# Substitutions in a minibinder against a radical SAM protein

The starting design was a 67-residue, two-helix minibinder modelled against a radical SAM core domain-containing protein from the Bacteroidota/Chlorobiota group.

Target sequence: MKPTESRKRYNDYPAYFKELFGERVQKLSIDGGFTCPNRDGKKGTGGCTFCNNESFNPGYCRAVSGISRQIGEGRAFFARKYIGQKYLAYFQAYSNTYAPLEELRQKYEEALDCPDVVGLVIATRPDAVTDDVLDYIAGLSRRCYVCVEYGVESANDEVLRTVNRGHTFAEAEEAIRKTAERGIRIGAHLIFGLPGESRESMLEGAVRVCDLPIQVLKLHQLQIVRGTAMAEQYLRHPEVFRLYSYEEYLDFVVDVIGHIRPDVYLERFVNQSPEEYLIAPKWGIKNYEFVAKLEKRLRERGEWQGRWYRGKGKK

Starting design: DEYEERKKKLYEEFEKDMEEFRKDMKKYHKEYGDYYSADEFQDFLENLFDNLLDTHYNRFFKIFFSH

Co-folded model of the target and the binder:
Amino acid sequence: MKPTESRKRYNDYPAYFKELFGERVQKLSIDGGFTCPNRDGKKGTGGCTFCNNESFNPGYCRAVSGISRQIGEGRAFFARKYIGQKYLAYFQAYSNTYAPLEELRQKYEEALDCPDVVGLVIATRPDAVTDDVLDYIAGLSRRCYVCVEYGVESANDEVLRTVNRGHTFAEAEEAIRKTAERGIRIGAHLIFGLPGESRESMLEGAVRVCDLPIQVLKLHQLQIVRGTAMAEQYLRHPEVFRLYSYEEYLDFVVDVIGHIRPDVYLERFVNQSPEEYLIAPKWGIKNYEFVAKLEKRLRERGEWQGRWYRGKGKK
Amino acid sequence: DEYEERKKKLYEEFEKDMEEFRKDMKKYHKEYGDYYSADEFQDFLENLFDNLLDTHYNRFFKIFFSH
């Protein structure tokens, strides 16, 4: 599947939305007030080691925590540059399917009732969905755009256990298949550089995740952030971490693009934490600089999405 | 008020990054201009700009909304 004359070398997220909506659509991150099973005692406490257990949100800023208010602020932010665009309400924080069905209905419907919101992205854990919740979401997805985004993080169970994730890759596979059987669109999230995971394991994991019935892949490098359990582990035992240099990560992402299923859409490649909280890695570049360099590196090496893909659906 | 003052400060930081992005656009024109048609190059720059906006908004979200 060679690049066209437009020289696009991977399926990017803007192309996904232009195909689906025929126009620009913007995700708006919101916090719906949810939690996770590995925080509330059901499957554990303390959460994932890479999760920040301390709030960056000063108490005086919490006055704008309601869903409709958050969407209003997000729309105002983007309206400074884009007039009249449509939005997806992105339930990003924690496990956004992890509540009684009536609470989910109330919160999802509040977001959909906001002006210019044309759909939802629901971030959750593989172990935080049930059949009745998925049945509800399936019904909702027939009326508007809905995507469930699963935090898989790694396809390596030893790595998942090391970071106190609280689920296995088999659980992620099952959740994704049950969601896909209902006709619901699916995104998957991966973190590269988790302690104990080799480059080979990460590449194989990306391929395995993309061979599941997903439409969107979102990925980024591990960042060691103040206030996390992982930060304490890193400072005490930095030798157990293999943090990539910028160039190593760029080359790795080129490999991922070349080996994954050619029709998956790639949403993101890097994360940028606030500088005051970031311990490592400190690459000193902006996220958009990574995207520019990635496009150049793909072109220079004659690489494109799916070039080396050997699974089902190759074309 | 403290919210509005913190919001104002954050927006000032965004405008500083926007100025840096404008300088980078000239650099990208020199580095990539021969590889793209004018329309393709405009699309390339818009994608980078959207990445910048998403980065700024994610920081806004984490400061004011994420619990």
């Amino acid at each position: 599947m060679k690049p066209t004359e437009s020289r696009k070398r991977y399926n990017d997220y803007p192309a996904y939305f232009k195909e689906l909506f025929g126009e620009r659509v913007q995700k708006l991150s919101i916090d719906g007030g949810f939690t996770c099973p590995n925080r509330d005692g059901k499957k554990g406490t303390g959460g994932c080691t890479f999760c920040n257990n301390e709030s960056f949100n000063p108490g005086y800023c919490r006055a704008v925590s309601g869903i409709s208010r958050q969407i209003g602020e997000g729309r105002a932010f983007f309206a400074r540059k884009y007039i009249g665009q449509k939005y997806l309400a992105y339930f990003q924080a924690y496990s956004n399917t992890y509540a009684p069905l009536e609470e989910l209905r109330q919160k999802y419907e509040e977001a959909l009732d906001c002006p210019d919101v044309v759909g939802l992205v629901i971030a959750t854990r593989p172990d935080a969905v049930t059949d009745d919740v998925l049945d509800y979401i399936a019904g909702l997805s027939r009326r508007c755009y809905v995507c469930v985004e699963y935090g898989v993080e790694s396809a390596n169970d030893e790595v998942l256990r090391t970071v106190n994730r609280g689920h296995t890759f088999a659980e992620a596979e099952e959740a994704i298949r049950k969601t896909a059987e209902r006709g619901i669109r699916i995104g998957a999230h991966l973190i590269f550089g988790l302690p104990g995971e080799s480059r080979e394991s990460m590449l194989e994991g990306a391929v395995r995740v993309c061979d599941l019935p997903i439409q969107v892949l979102k990925l980024h490098q591990l960042q060691i952030v103040r206030g996390t359990a992982m930060a304490e582990q890193y400072l005490r035992h930095p030798e157990v971490f293999r943090l990539y240099s910028y160039e190593e990560y760029l080359d790795f992402v080129v490999d991922v693009i070349g080996h994954i299923r050619p029709d998956v859409y790639l949403e993101r490649f890097v994360n940028q934490s606030p500088e005051e909280y970031l311990i490592a890695p400190k690459w000193g570049i902006k996220n958009y600089e990574f995207v520019a360099k990635l496009e150049k590196r793909l072109r220079e090496r004659g690489e494109w999405q799916g070039r080396w893909y050997r699974g089902k659906g190759k074309k | 008020d403290e919210y509005e003052e913190r919001k104002k400060k954050l927006y000032e930081e965004f405008e500083k990054d926007m100025e840096e992005f404008r300088k980078d656009m000239k650099k990208y024109h020199k580095e990539y201009g021969d590889y793209y048609s004018a329309d393709e190059f405009q699309d390339f720059l818009e994608n980078l700009f959207d990445n910048l906006l998403d980065t700024h908004y994610n920081r806004f979200f984490k400061i004011f909304f994420s619990h």

Binder F21, Y28, L48 and L52 gathered around target Y288. Along helix 2, binder D50 and D54 engaged target R24 and Q26, respectively, while binder Y57 lay against target F77 and F78. All structures and binding outcomes here were computed, not measured. Each candidate was built from, and compared with, the best design so far, termed the template.

## Candidate 1

F44→T/F65→N gave a binder predicted to be looser than the template. Binder F44 had rested on target A292 and E295, and binder F65 on target Q70 and E73. The smaller polar replacements only grazed the target, and the pose shifted, suggesting that aromatic bulk mattered at one or both sites.

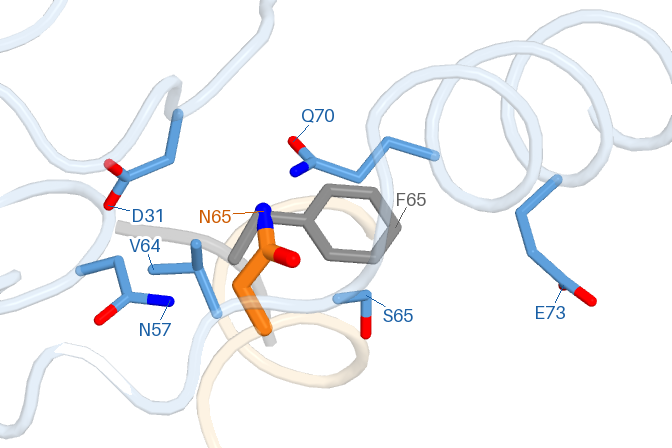
F65→N near target Q70 and E73, with the old side chain gray, the new one orange and target residues blue. The close-ups each come from a single predicted structure, whose polar contacts are dashed; the text follows the consensus of the predictions, so the two can differ.

## Candidate 2

After Y3→M/L48→I/H56→F/I63→M, the binder was expected to bind far more loosely. No reliable pose emerged. Binder Y3 had touched target C61, and binder L48 had fitted against target Y288, V291 and A292; the other two made little contact. Isoleucine's branching near the backbone may suit position 48 poorly, although its effect was not isolated.

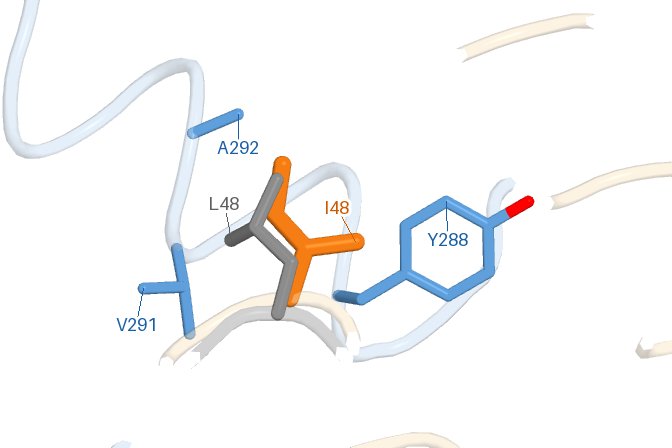
L48→I overlaid on the template pose, with target Y288, V291 and A292.

## Candidate 3

For predicted binding, F21→W/F60→H was harmful. Tryptophan preserved the contact with target Y288, whereas histidine lost a marginal one with target E73. Elsewhere, binder H67 lost its hydrogen bonds to target D31, so the cost may have been indirect.

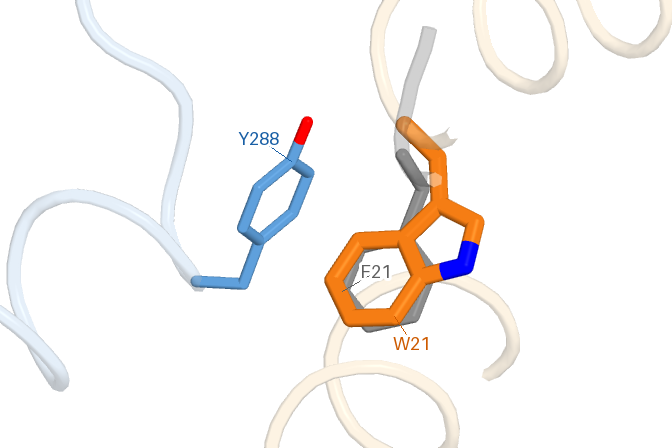
F21→W beside target Y288.

## Candidate 4

Relative to the template, L48→V/S66→N strongly disfavored the modelled complex. The binder could not be placed with confidence. Binder S66 had only skirted the target, so shortening L48 beside target Y288 and V291 seemed the likelier cause, consistent with a poor fit for β-branched residues there.

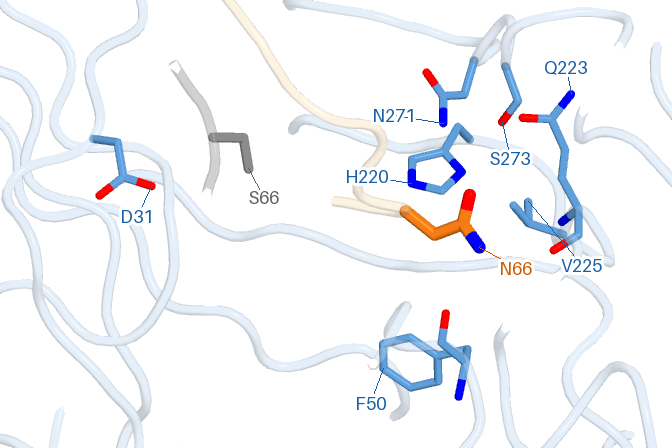
S66→N overlaid on the template pose, with target residues including D31, H220 and Q223.

## Candidate 5

D43→Y/F61→H gave a binder predicted to be tighter, and it became the template. Binder D43 had lacked a stable partner, whereas tyrosine lay against target D12 and hydrogen-bonded to it. Binder H61 lost phenylalanine's contact with target D31 but stayed on S29 and I30, adding hydrogen bonds to Q70 and the S29 backbone. Either ring may have helped by combining packing with polar bonding.

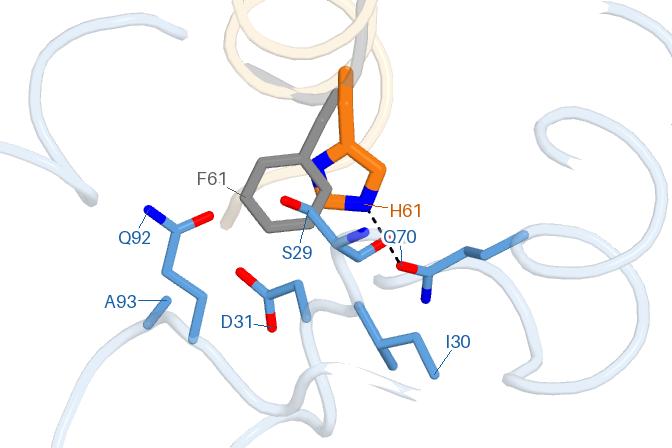
F61→H among target S29, I30, D31 and Q70.

## Candidate 6

After D17→R/D24→V/E31→L/D54→K, computed binding was far weaker. No dependable pose remained. In the template, binder D17 formed a salt bridge with target K286, and binder D24 and D54 hydrogen-bonded to target Y288 and Q26. Removing acids and introducing positive charge plausibly disrupted these pairings.

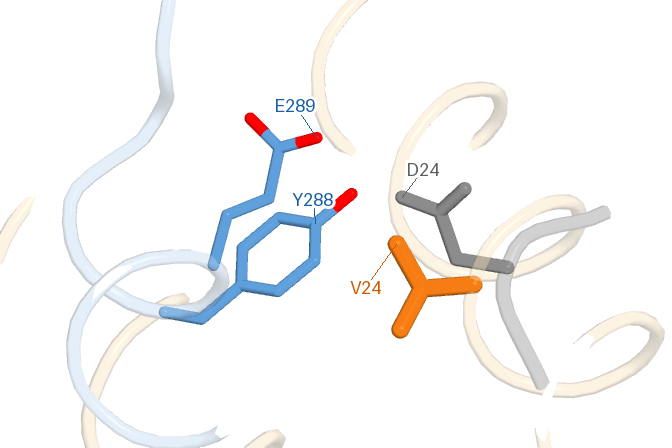
D24→V overlaid on the template pose, with target Y288 and E289.

## Candidate 7

D24→I/E40→Q/D50→L/K62→Q was very harmful to predicted binding. The pose was uncertain. Leucine could not reproduce binder D50's salt bridge to target R24 or hydrogen bond to target Y82, nor could isoleucine hydrogen-bond to target Y288. The other substitutions involved residues touching target S6 and F56, so the cause remained unresolved.

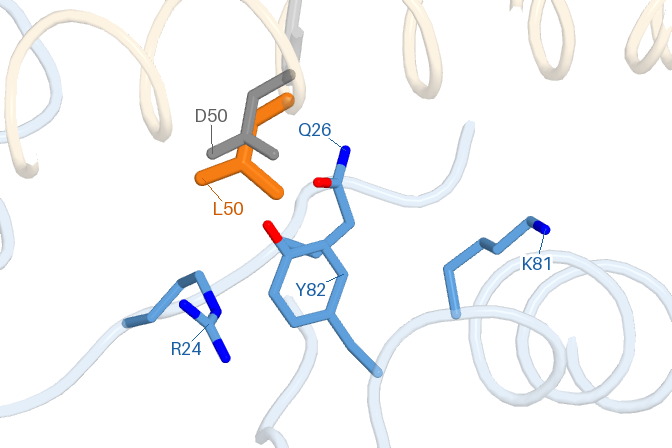
D50→L with target R24, Q26, K81 and Y82.

## Candidate 8

Y11→L/D17→S/E40→D/T55→I was predicted to disfavor complex formation strongly. No trustworthy placement was found. Serine removed the charge that had paired with target K286, aspartate shortened the reach toward target S6, and isoleucine removed a hydroxyl beside target Q272. Any of these might have contributed.

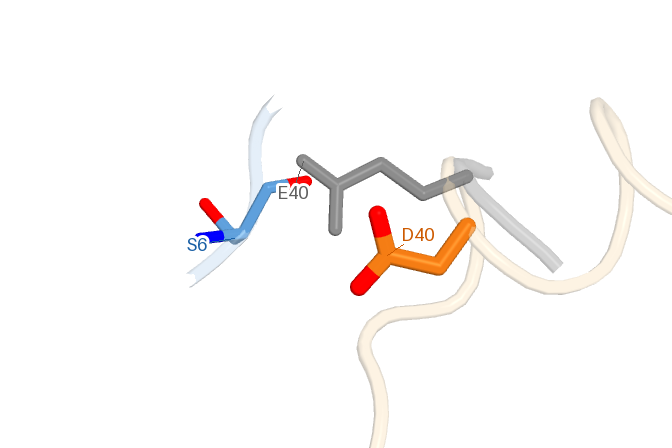
E40→D overlaid on the template pose, with target S6.

## Candidate 9

F60→L/K62→F yielded a binder modelled as looser than the template. Binder position 62 exchanged target F56 for V225, P274 and Y277, while position 60 had no persistent partner before or after. Binder N47 lost its hydrogen bond to target D12, but the mixed contact changes offered no clear explanation.

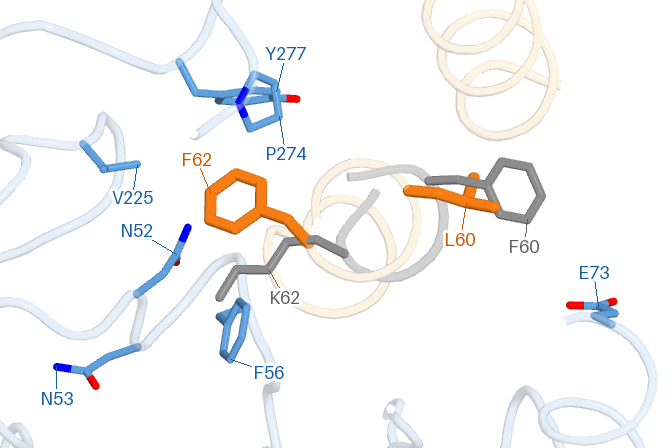
K62→F and F60→L with target F56, E73, V225, P274 and Y277.

## Candidate 10

After D54→S/N58→T, the binder was expected to bind much more loosely. Binder D54 and N58 had hydrogen-bonded to target Q26 and S29, respectively, and both bonds disappeared. The replacements were still polar, but probably too short to reach these strand residues.

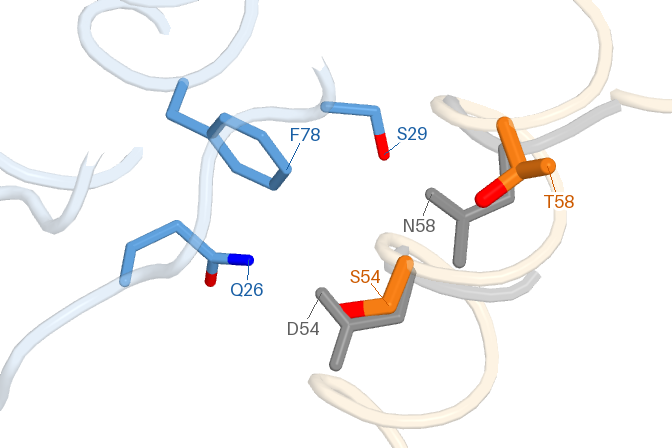
D54→S and N58→T with target Q26, S29 and F78.

## Candidate 11

For modelled binding, D24→E/R59→A/I63→R/S66→I was highly detrimental. Binder E24 lost aspartate's hold on target Y288 yet stayed near the like-charged target E289, and alanine gave up contact with target P274. A salt bridge from binder R63 to target E276 and contact between binder I66 and target D31 apparently could not compensate.

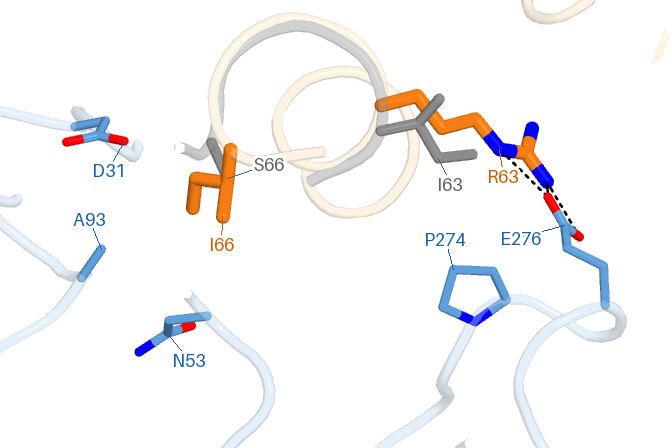
S66→I and I63→R with target D31, P274 and E276.

## Candidate 12

Y35→E/N47→Y/N51→I/K62→F was predicted to favor complex formation, and all four substitutions entered the template. Binder Y47 traded a hydrogen bond to target D12 for one to Y10 and spread across K8, D12, P14 and V291. Binder I51 lost a bond to the target Y288 backbone but added nonpolar contact with V291. Binder F62 kept target F56 and reached P274 and Y277, while binder E35 largely withdrew from target R299. Broader packing probably helped, although K62→F had also appeared in the less favorable candidate 9.

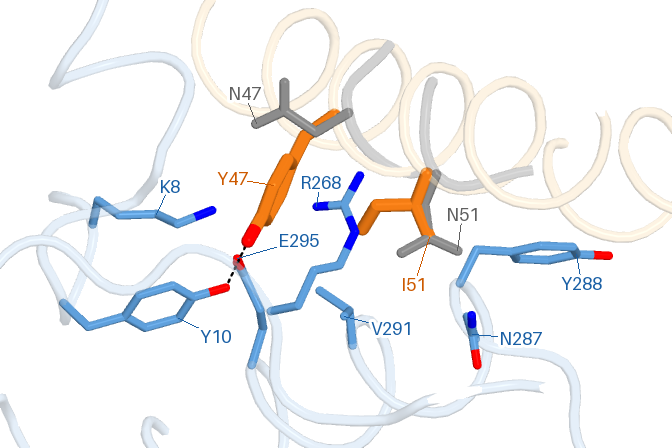
N47→Y and N51→I with target K8, Y10, N287, Y288 and V291.

## Candidate 13

Y11→F/S37→T left predicted binding on par with the template, which was retained. Binder position 11 lost its contacts with target F77 and R80, and position 37 remained unengaged. Those contacts may have been dispensable, or offset by binder L53 meeting target F77.

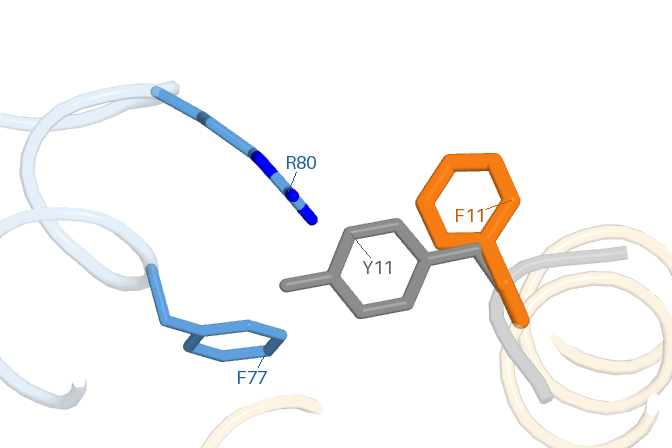
Y11→F with target F77 and R80.

## Candidate 14

After D1→G/F60→L, computed binding was weaker. Neither residue at binder position 1 engaged the target, and leucine contacted target F77 more fully than phenylalanine had. Losses elsewhere, including binder K7's salt bridge to target E73, may have mattered more.

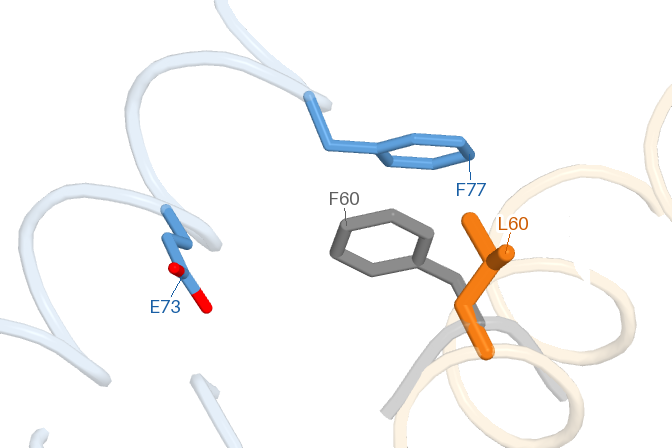
F60→L with target E73 and F77.

## Candidate 15

E35→D/F60→H harmed predicted binding. Binder D35 met target R299, but H60 lost phenylalanine's faint contacts with target E73 and F77. The pose shifted, separating binder H61 from target S29, I30 and Q70. Every candidate replacing F60 fared worse, suggesting that it helped position its neighbors, although it was never changed alone.

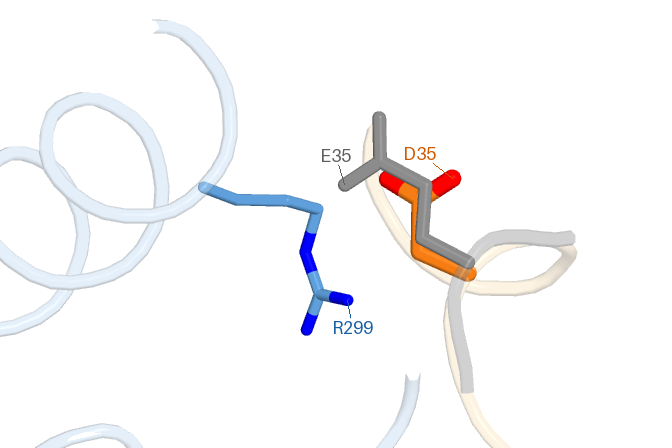
E35→D beside target R299.

## Final design and interface preferences

Candidate 12 was the best design overall, carrying Y35→E/D43→Y/N47→Y/N51→I/F61→H/K62→F. It had a confidently modelled interface and was predicted to bind more tightly than the start.

Final sequence: DEYEERKKKLYEEFEKDMEEFRKDMKKYHKEYGDEYSADEFQYFLEYLFDILLDTHYNRFHFIFFSH

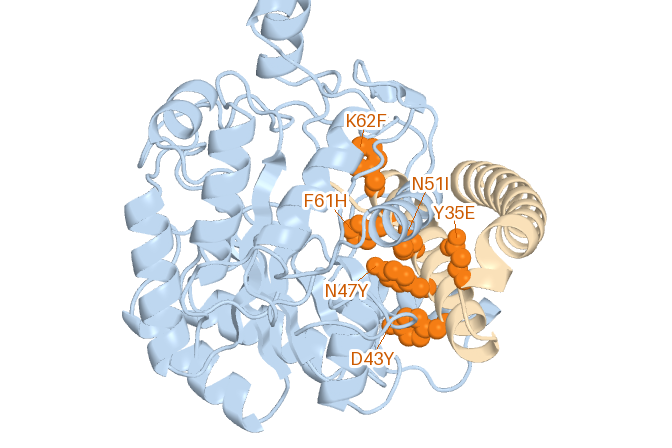
The final complex, with the target pale blue, the binder pale orange and side chains differing from the start as orange spheres.

The predictions favored an interface carried mainly by binder helix 2, although no substitution was tested alone. The preferred combination placed tyrosines at 43 and 47 near target D12, leucine at 48 and isoleucine at 51 against target Y288 and V291, and histidine at 61 beside target S29 and Q70. It also had aromatic residues at binder positions 44, 57, 60, 62 and 65.

Polar positions appeared to need the appropriate reach and charge: binder D24, D50, D54 and N58 paired with target Y288, R24, Q26 and S29, respectively. The predictions disfavored candidates that removed or resized these polar side chains, put β-branched residues at 48, shrank F44 and F65 together, or replaced F60.